Reshaping a helical minibinder against MntR

The target is the bacterial transcriptional regulator MntR: MEKTVPLSENIEDYLETILALQTQNTVARSKDIAEKLDIKRGSVTGMLKKLAARKLINYEPYGYVTLTPEGEKIAKKIEYRHMVLKDFLFRILEVDEARADETACRMEHAMDSQSFKKFVAFIATLDACPYRKQGID

The starting binder has 89 residues: MVSKEEIFRAVYEKMKIELERLKRRVERSGIENERINHRLSKYELILEILRAARELNDETFRIFAELIAEAARRIISKIRRLIREEEER

The two are predicted to dock like this:
Amino acid sequence: MEKTVPLSENIEDYLETILALQTQNTVARSKDIAEKLDIKRGSVTGMLKKLAARKLINYEPYGYVTLTPEGEKIAKKIEYRHMVLKDFLFRILEVDEARADETACRMEHAMDSQSFKKFVAFIATLDACPYRKQGID
Amino acid sequence: MVSKEEIFRAVYEKMKIELERLKRRVERSGIENERINHRLSKYELILEILRAARELNDETFRIFAELIAEAARRIISKIRRLIREEEER
């Protein structure tokens, strides 16, 4: 039986956010992470230390953050699952894009990672899913 | 609080009944229309996805089922409009 180790929703949010900021700006900055997640910078610092201890990020002086190879692998899987569900809600159920994005995030946070992964994998197999045809990893 | 299974049964049964009524109307009218068939297929798809969504926890299922029910109502409305247009020809 395959078992996965669940990641806390806070960890997953951070990794996804860092990936987005790193893609946009080459590095993520702790101030930008705090703004994007709408939380206090002190809370961000505590979580970044935790992520660095787990070897998921490189936490540099002056608040610079990059993903390790393992952190990036995880963040891309989270991003993929979010985009598959968002696309389904937006394109198939015709939920407006902002609501689709928020709802995909809420569903992701409301359930354990394994159940969410299985559900998104099912949705990704549907003929109407563009990410299946694009071969996004 | 209404359980996931109660929500599922209410939404699923209503969607199935509407689907069968529309299929019978299309059959009785002799309608062959690709736009209607496409929308019926989409409706069947979201009905099957609702069944698969029972794997979700109660909170997530409630959110998802509401969105499916909303989409189903819109699809049914579009199919009914298209059927009326075909019957008036």
């Amino acid at each position: 039986m395959e078992k996965t180790v669940p990641l806390s929703e806070n960890i997953e949010d951070y990794l996804e956010t860092i990936l987005a900021l790193q893609t946009q700006n080459t590095v993520a900055r702790s101030k930008d992470i705090a703004e994007k997640l709408d939380i206090k910078r002190g809370s961000v610092t505590g979580m970044l230390k935790k992520l660095a201890a787990r070897k998921l990020i490189n936490y540099e002086p002056y608040g610079y953050v990059t993903l390790t190879p393992e952190g990036e692998k995880i963040a891309k899987k989270i991003e993929y699952r979010h985009m598959v569900l968002k696309d389904f809600l937006f394109r198939i159920l015709e939920v407006d894009e902002a609501r689709a994005d928020e709802t995909a995030c809420r569903m992701e946070h409301a359930m354990d990672s394994q159940s969410f992964k299985k559900f998104v994998a099912f949705i990704a197999t549907l003929d109407a899913c563009p990410y299946r045809k694009q071969g996004i990893d | 609080m209404v359980s996931k299974e109660e929500i599922f049964r209410a939404v699923y049964e209503k969607m199935k009944i509407e689907l069968e009524r529309l299929k019978r109307r299309v059959e009785r009218s002799g309608i062959e229309n690709e736009r209607i068939n496409h929308r019926l297929s989409k409706y069947e798809l979201i009905l099957e996805i609702l069944r698969a969504a029972r794997e979700l926890n109660d909170e997530t299922f409630r959110i998802f089922a509401e969105l499916i029910a909303e989409a189903a109502r819109r699809i049914i409305s579009k199919i009914r409009r298209l059927i009326r247009e075909e019957e008036e020809r």

The site is a largely helical, hydrophobic face of MntR that includes F88, I92, L93, M107, F119 and F122, with charged E94 and R99 alongside. The binder meets it with helix 2, helix 3 and the loop between them. Below, residues numbered 85 and up belong to the target, and lower numbers to the binder. Structures and binding effects alike are a model's predictions, presumably reasonable but never measured.

Trial 1 is K42W/N57D/I68M. In helix 2, K42 packs on I92, hydrogen-bonds to its backbone and pairs with E94. N57, in the loop, bonds to the A110 backbone, and I68, in helix 3, contacts L93. The variant ranks far worse, with no reliable pose. Tryptophan cannot form the salt bridge, and aspartate cannot donate a hydrogen bond, so either could contribute.

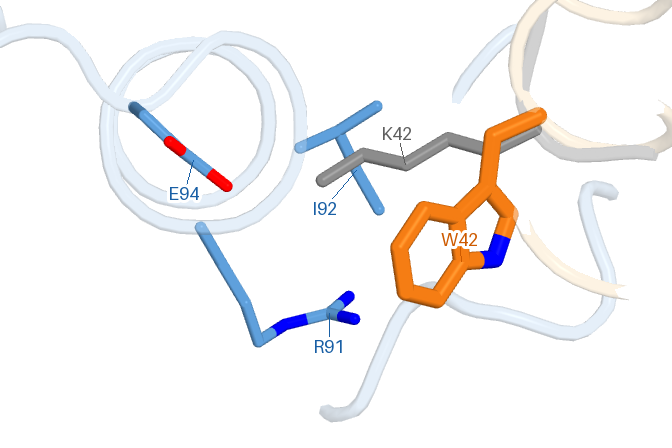
K42W laid onto the earlier pose near R91, I92 and E94, with the old side chain gray, the new one orange and target residues blue. These views use one predicted model apiece and draw its polar contacts as dashes; the text counts only contacts that most of the models share.

Trial 2 tries I49L/F64R/L67I. I49 of helix 2 rests on F88 and L126. In helix 3, F64 sits against F88, M107 and F119, while L67 grazes L89, T103 and their neighbors. Predicted affinity is far lower, and the binder cannot be placed with confidence. Putting arginine's charge among hydrophobic side chains is the likeliest problem.

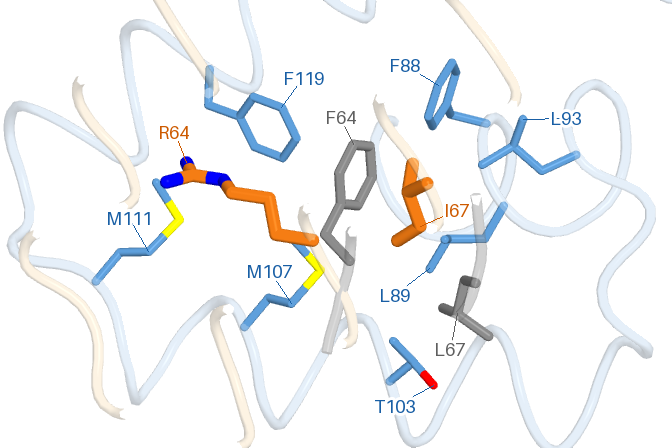
F64R and L67I with the target's F88, L89, M107 and F119.

Trial 3, F64Y/A71V, changes the same phenylalanine along with A71, a helix 3 contact for L93. The pair is expected to hurt, and the pose is uncertain. Tyrosine's hydroxyl may lack a partner in this greasy patch, or branched valine may sit poorly in the helix.

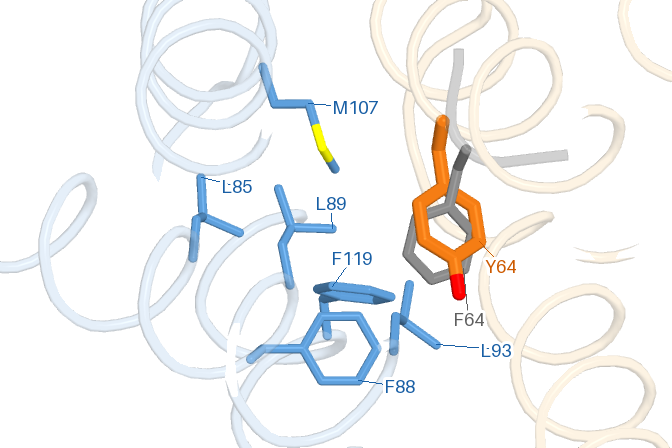
F64Y among the target's L85, F88, M107 and F119.

In trial 4, K42I/L67Y/I68L replaces the lysine paired with E94, the loosely engaged L67 and the isoleucine on L93. It ranks far worse and yields no dependable complex. The missing charge or a crowding ring at 67 might be responsible.

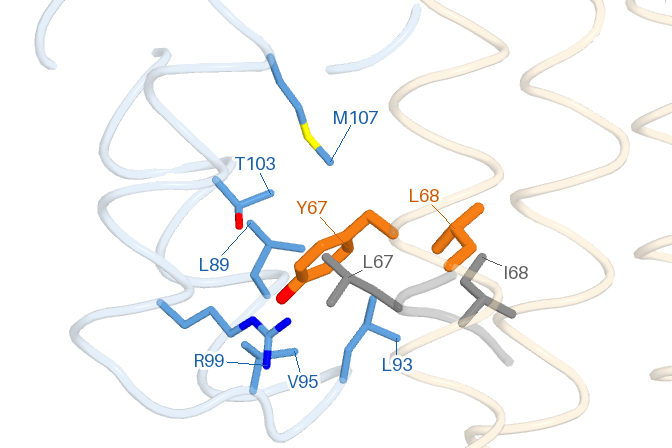
L67Y and I68L near the target's L89, L93 and T103.

Trial 5 is I46Y/L67Q. I46, in helix 2, packs on L93, and L67 makes only glancing contacts. Predicted affinity is higher, and this becomes the best design so far. Y46 lies against I92 and L93 and hydrogen-bonds to the I92 backbone, while K42 lets go of I92. Q67 packs on L89 and T103, and elsewhere I49 gains F122 and I63 gains M107. Both new side chains combine a packing surface with a polar tip, which may suit the border of a hydrophobic patch.

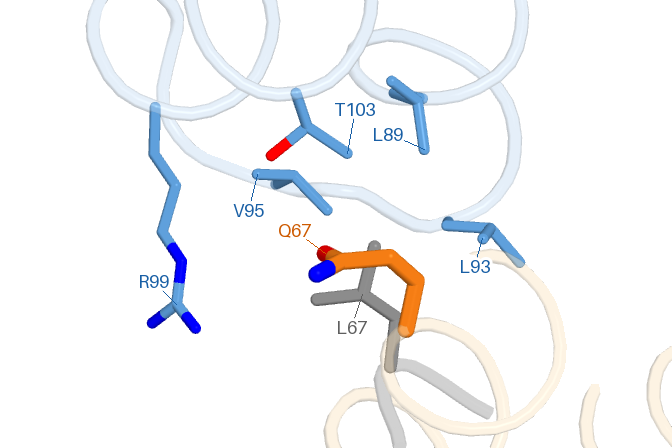
L67Q beside the target's L89, L93, R99 and T103.

Trial 6 adds R39H/L56R/K78L to that design. R39 of helix 2 brushes D137, L56 in the loop now leans on S115, and K78 of helix 3 pairs with E94. These swaps are expected to hurt badly, and no trustworthy pose emerges. Leucine gives up a salt bridge, and arginine may be unwelcome near F119 and K118.

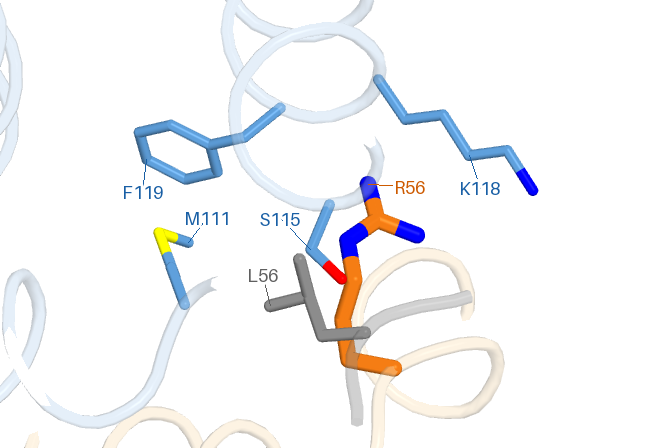
L56R with the target's M111, S115, K118 and F119.

Trial 7 makes L45Y/A52R/A71Q. In helix 2, L45 just reaches L126 and A52 contacts F122, while A71 sits on L93. The ranking is about the same, so the swaps are left behind. Y45 packs on L126 and C129, R52 keeps F122, and Q71 adds V95. However, R74 loses its bond to the L93 backbone and K78 its bridge to E94. These positions evidently have room, and the gains and losses may cancel.

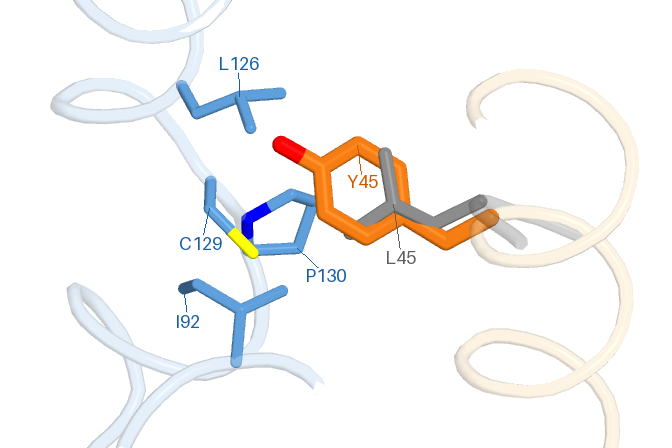
L45Y near the target's I92, L126, C129 and P130.

Trial 8, K42G/E55F/L56F, alters the lysine bridging to E94, a helix 2 glutamate skimming K118, and the leucine on S115. Predicted affinity drops sharply, with no settled pose. Glycine removes the bridge and tends to weaken helices, and two adjacent rings may overfill the turn.

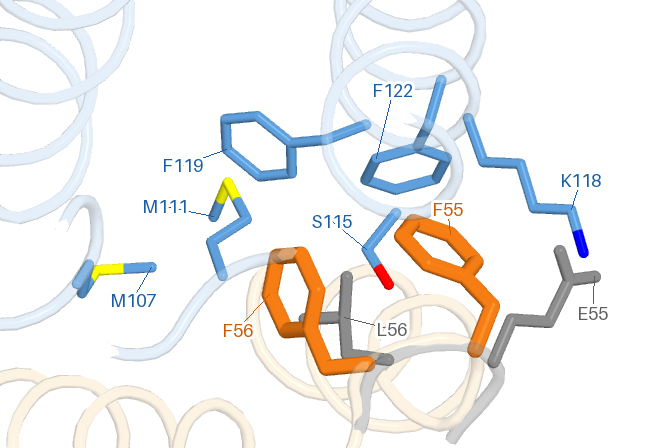
L56F and E55F near the target's S115, K118, F119 and F122.

Trial 9 applies F64H/E70Y/R74L to helix 3, where F64 occupies the hydrophobic patch, E70 pairs with R99, and R74 bonds to the L93 backbone. The result ranks far worse and cannot be positioned reliably. Histidine is probably too polar for phenylalanine's place, though two polar interactions are given up as well.

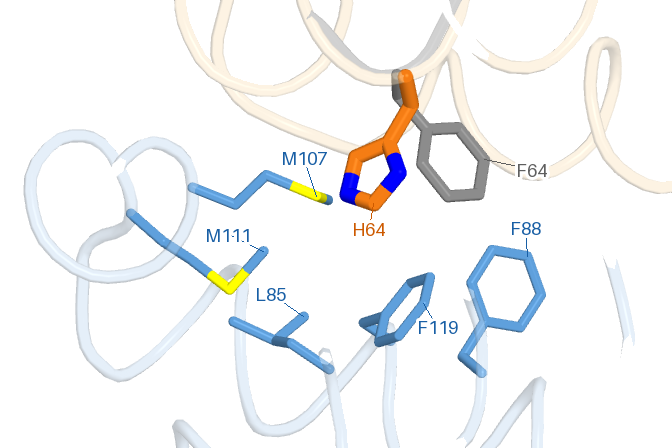
F64H laid onto the earlier pose among F88, M107, M111 and F119.

Trial 10 is E55Y/N57R. E55 has only slight contact with K118, and N57 holds the A110 backbone. Predicted affinity is much lower, and the placement is doubtful. A short amide can fasten a loop close to a neighboring backbone, a geometry that long arginine probably cannot copy, although the tyrosine may share the blame.

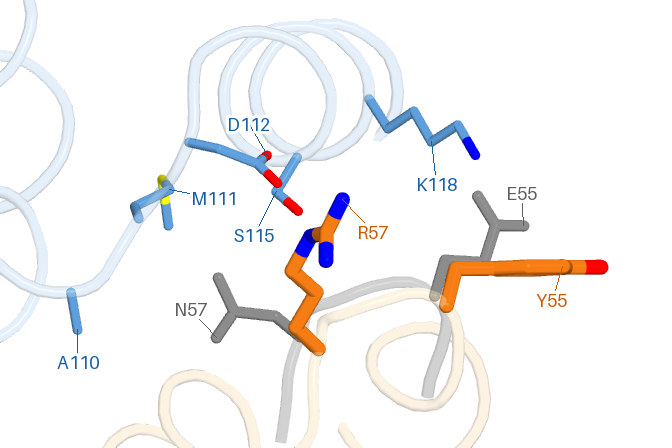
N57R and E55Y laid onto the earlier pose near A110, D112, S115 and K118.

Trial 11 brings E48D/I63L/E70A. E48 of helix 2 grazes F122, I63 of helix 3 packs on R106 and M107, and E70 pairs with R99. Predicted affinity is essentially unchanged, and the best design so far stands. D48 still grazes F122, L63 only brushes A110, and A70 has no lasting contact. E66 also loses its bridge to R106, while F64 gains M111. The two lost salt bridges seem dispensable here, perhaps because water competes for such charges.

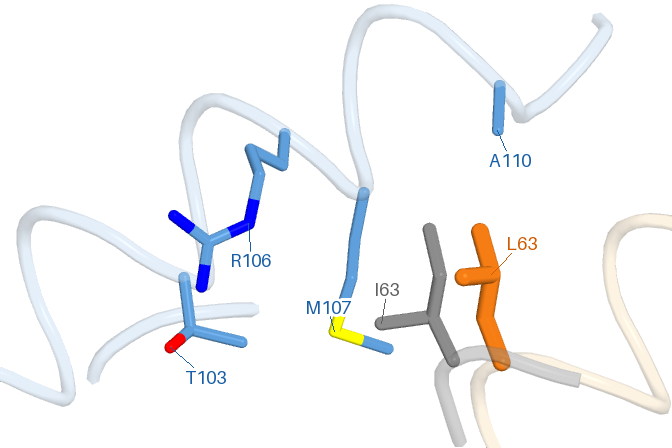
I63L beside the target's T103, R106, M107 and A110.

Trial 12, Y46L/F64M/Q67A, replaces the tyrosine on I92 and L93, the phenylalanine in the patch, and the glutamine on L89 and T103. It ranks worse. M64 keeps F88, M107 and F119, but L46 loses the backbone bond and hardly reaches L93, and A67 only skims L89 and L93. The thinner contacts at 46 and 67 are a plausible cause, though methionine may also fit less well than a ring.

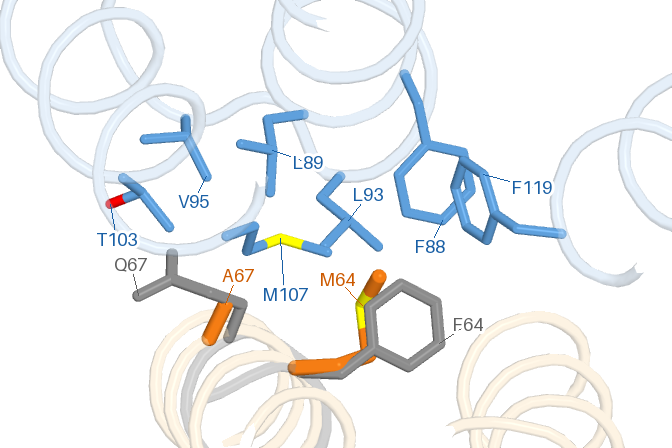
F64M and Q67A with the target's F88, L89, L93, M107 and F119.

In trial 13, I63H/Q67H/I68W puts rings at three helix 3 positions, which contact R106 and M107, L89 and T103, and L93 respectively. This is expected to hurt greatly, and no credible pose is found. The closely fitted helix may have no room for so much rigid bulk.

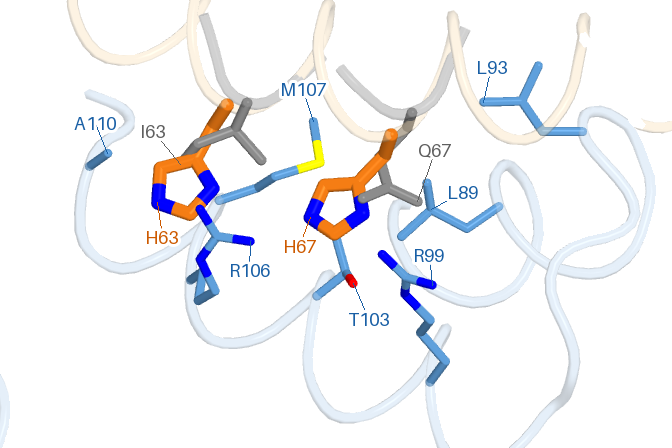
Q67H and I63H laid onto the earlier pose near L89, T103, R106 and M107.

Trial 14 is H38Y/L56M/E59A. H38 of helix 2 lightly contacts Q134, I136 and D137, L56 leans on S115, and E59 of helix 3 packs on A110. The combination is expected to help and becomes the best design so far. M56 reaches F119 as well as S115, and L45 firms up on L126. Y38 has no steady target contact, and A59 only brushes A110. Flexible methionine extending to the hydrophobic patch is an appealing explanation, but the contacts say little about the other two swaps.

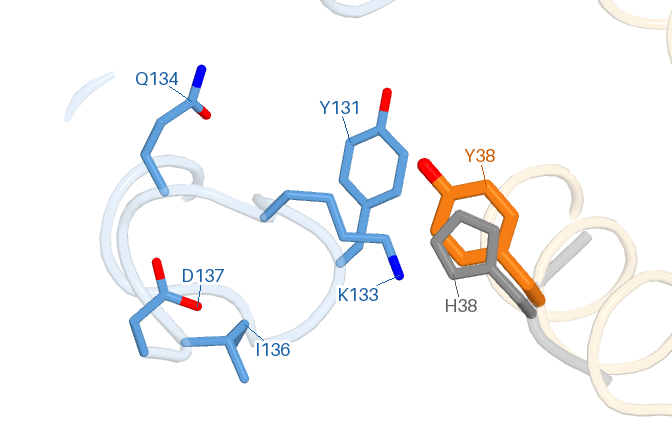
H38Y with the target's Y131, Q134, I136 and D137.

Trial 15 tests K42G/E48N/I49L on this new background. K42 lies along E94 and pairs with it, E48 grazes F122, and I49 packs on F88, F122 and L126. The design ranks far worse, without a convincing pose. K42G and I49L have each appeared in an earlier steep loss, so both are suspect, though neither is isolated.

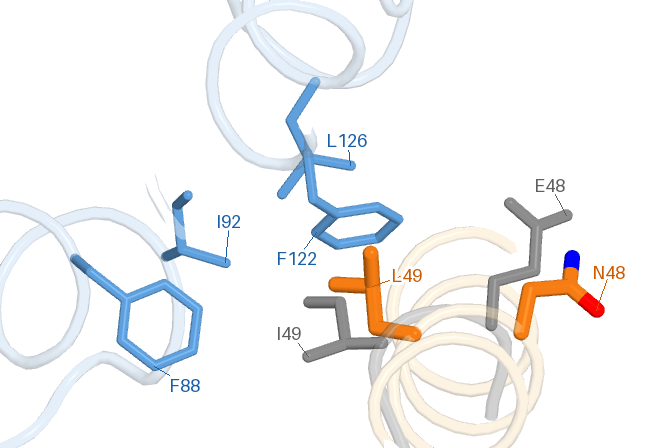
I49L and E48N laid onto the earlier pose near F88, I92, F122 and L126.

Trial 16 makes I63Q/F64W/R74V. I63 rests on R106 and M107, F64 on F88, M107, M111 and F119, and R74 bonds to the L93 backbone. Predicted affinity falls a long way, and the binding mode is unresolved. Tryptophan may be too large for the patch, and the other swaps remove a hydrophobic side chain and a hydrogen bond donor.

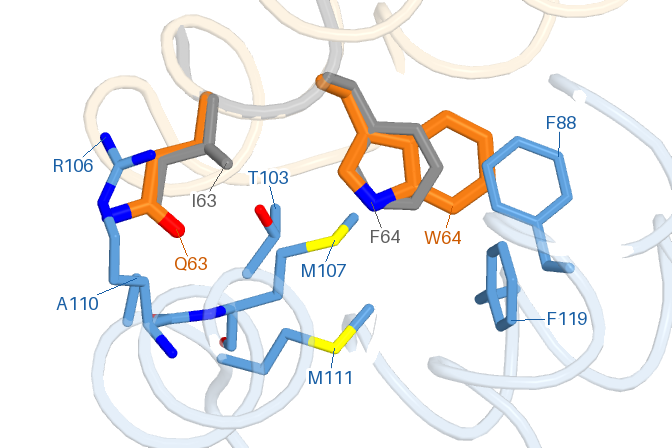
F64W and I63Q near the target's F88, R106, M107, M111 and F119.

Trial 17, L45I/I49A/A52V, works along helix 2, where L45 contacts L126, I49 contacts F88, F122 and L126, and A52 contacts F122. It ranks better and takes over as the best design so far. I45 adds R132 and V52 adds K118, while A49 keeps only F122. K42 regains I92 and bonds to the R91 backbone, and E48 settles on F122, though R39 loses a bridge to E94. Less bulk at 49 may let the helix seat more snugly, which would also fit the losses that included leucine there.

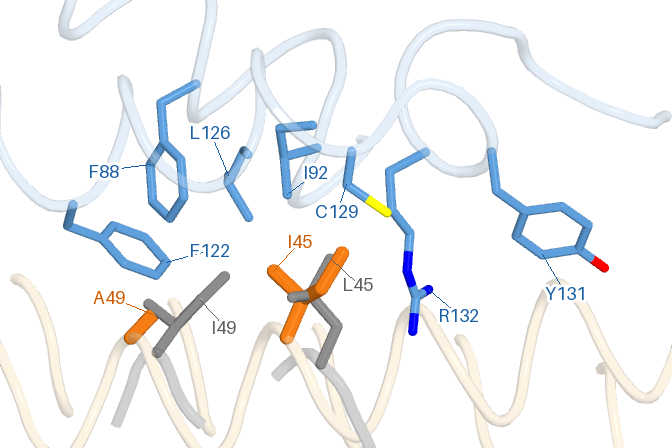
L45I and I49A with the target's F88, F122, L126 and R132.

Trial 18 is K42Y/M56G/N57S. K42 engages R91, I92 and E94, and M56 packs on S115 and F119. N57 lies against D112 and hydrogen-bonds to S115 and the A110 backbone. Predicted affinity is lower, so the swaps are dropped. Y42 retains only the packing on I92, and G56 and S57 make just fleeting contacts. Losing both lysine's polar bonds and the loop's hold probably explains the decline.

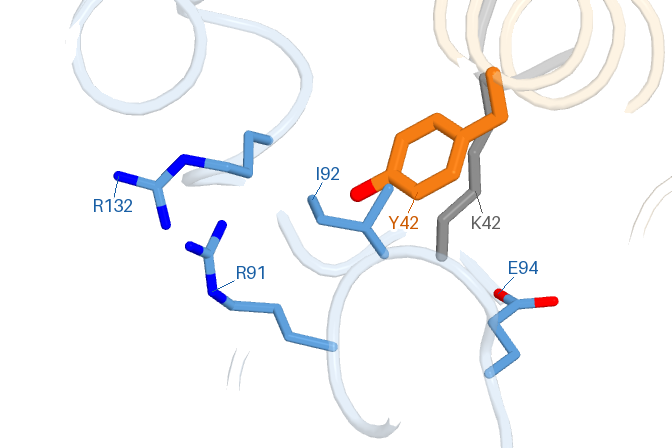
K42Y beside the target's R91, I92, E94 and R132.

The best design overall comes from trial 17 and carries H38Y/L45I/I46Y/I49A/A52V/L56M/E59A/L67Q. It ranks far better than the start, and its interface is predicted with confidence.

Its sequence is: MVSKEEIFRAVYEKMKIELERLKRRVERSGIENERINYRLSKYEIYLEALRVAREMNDATFRIFAEQIAEAARRIISKIRRLIREEEER

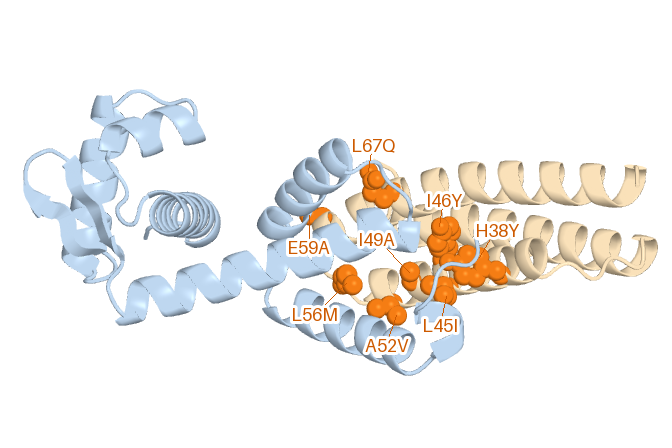
The final complex, with the target pale blue, the binder pale orange and side chains that differ from the start as orange spheres.

The predictions favor a hydrophobic center with polar anchors around it, though swaps always came in groups and individual credit remains an inference. Phenylalanine at binder position 64 covers the target's F88, M107 and F119, and every design replacing it ranks worse. Beside it, the favored arrangement has an aliphatic residue at 63 and isoleucine at 68 on L93. Tyrosine at 46 works along I92 and L93, and glutamine at 67 against L89 and T103. Toward F122 and L126, the preferred set is compact and nonpolar: I45, A49 and V52.

At the edges, the predictions favor lysine at 42 for E94 and the nearby backbone, methionine at 56 for F119, and asparagine at 57 for A110 and S115. The salt bridges to R99 and R106 appear more negotiable. They argue against charge, polarity or extra bulk at 64, rings at 67, leucine at 49, and any swap that strips the polar anchors at 42 and 57.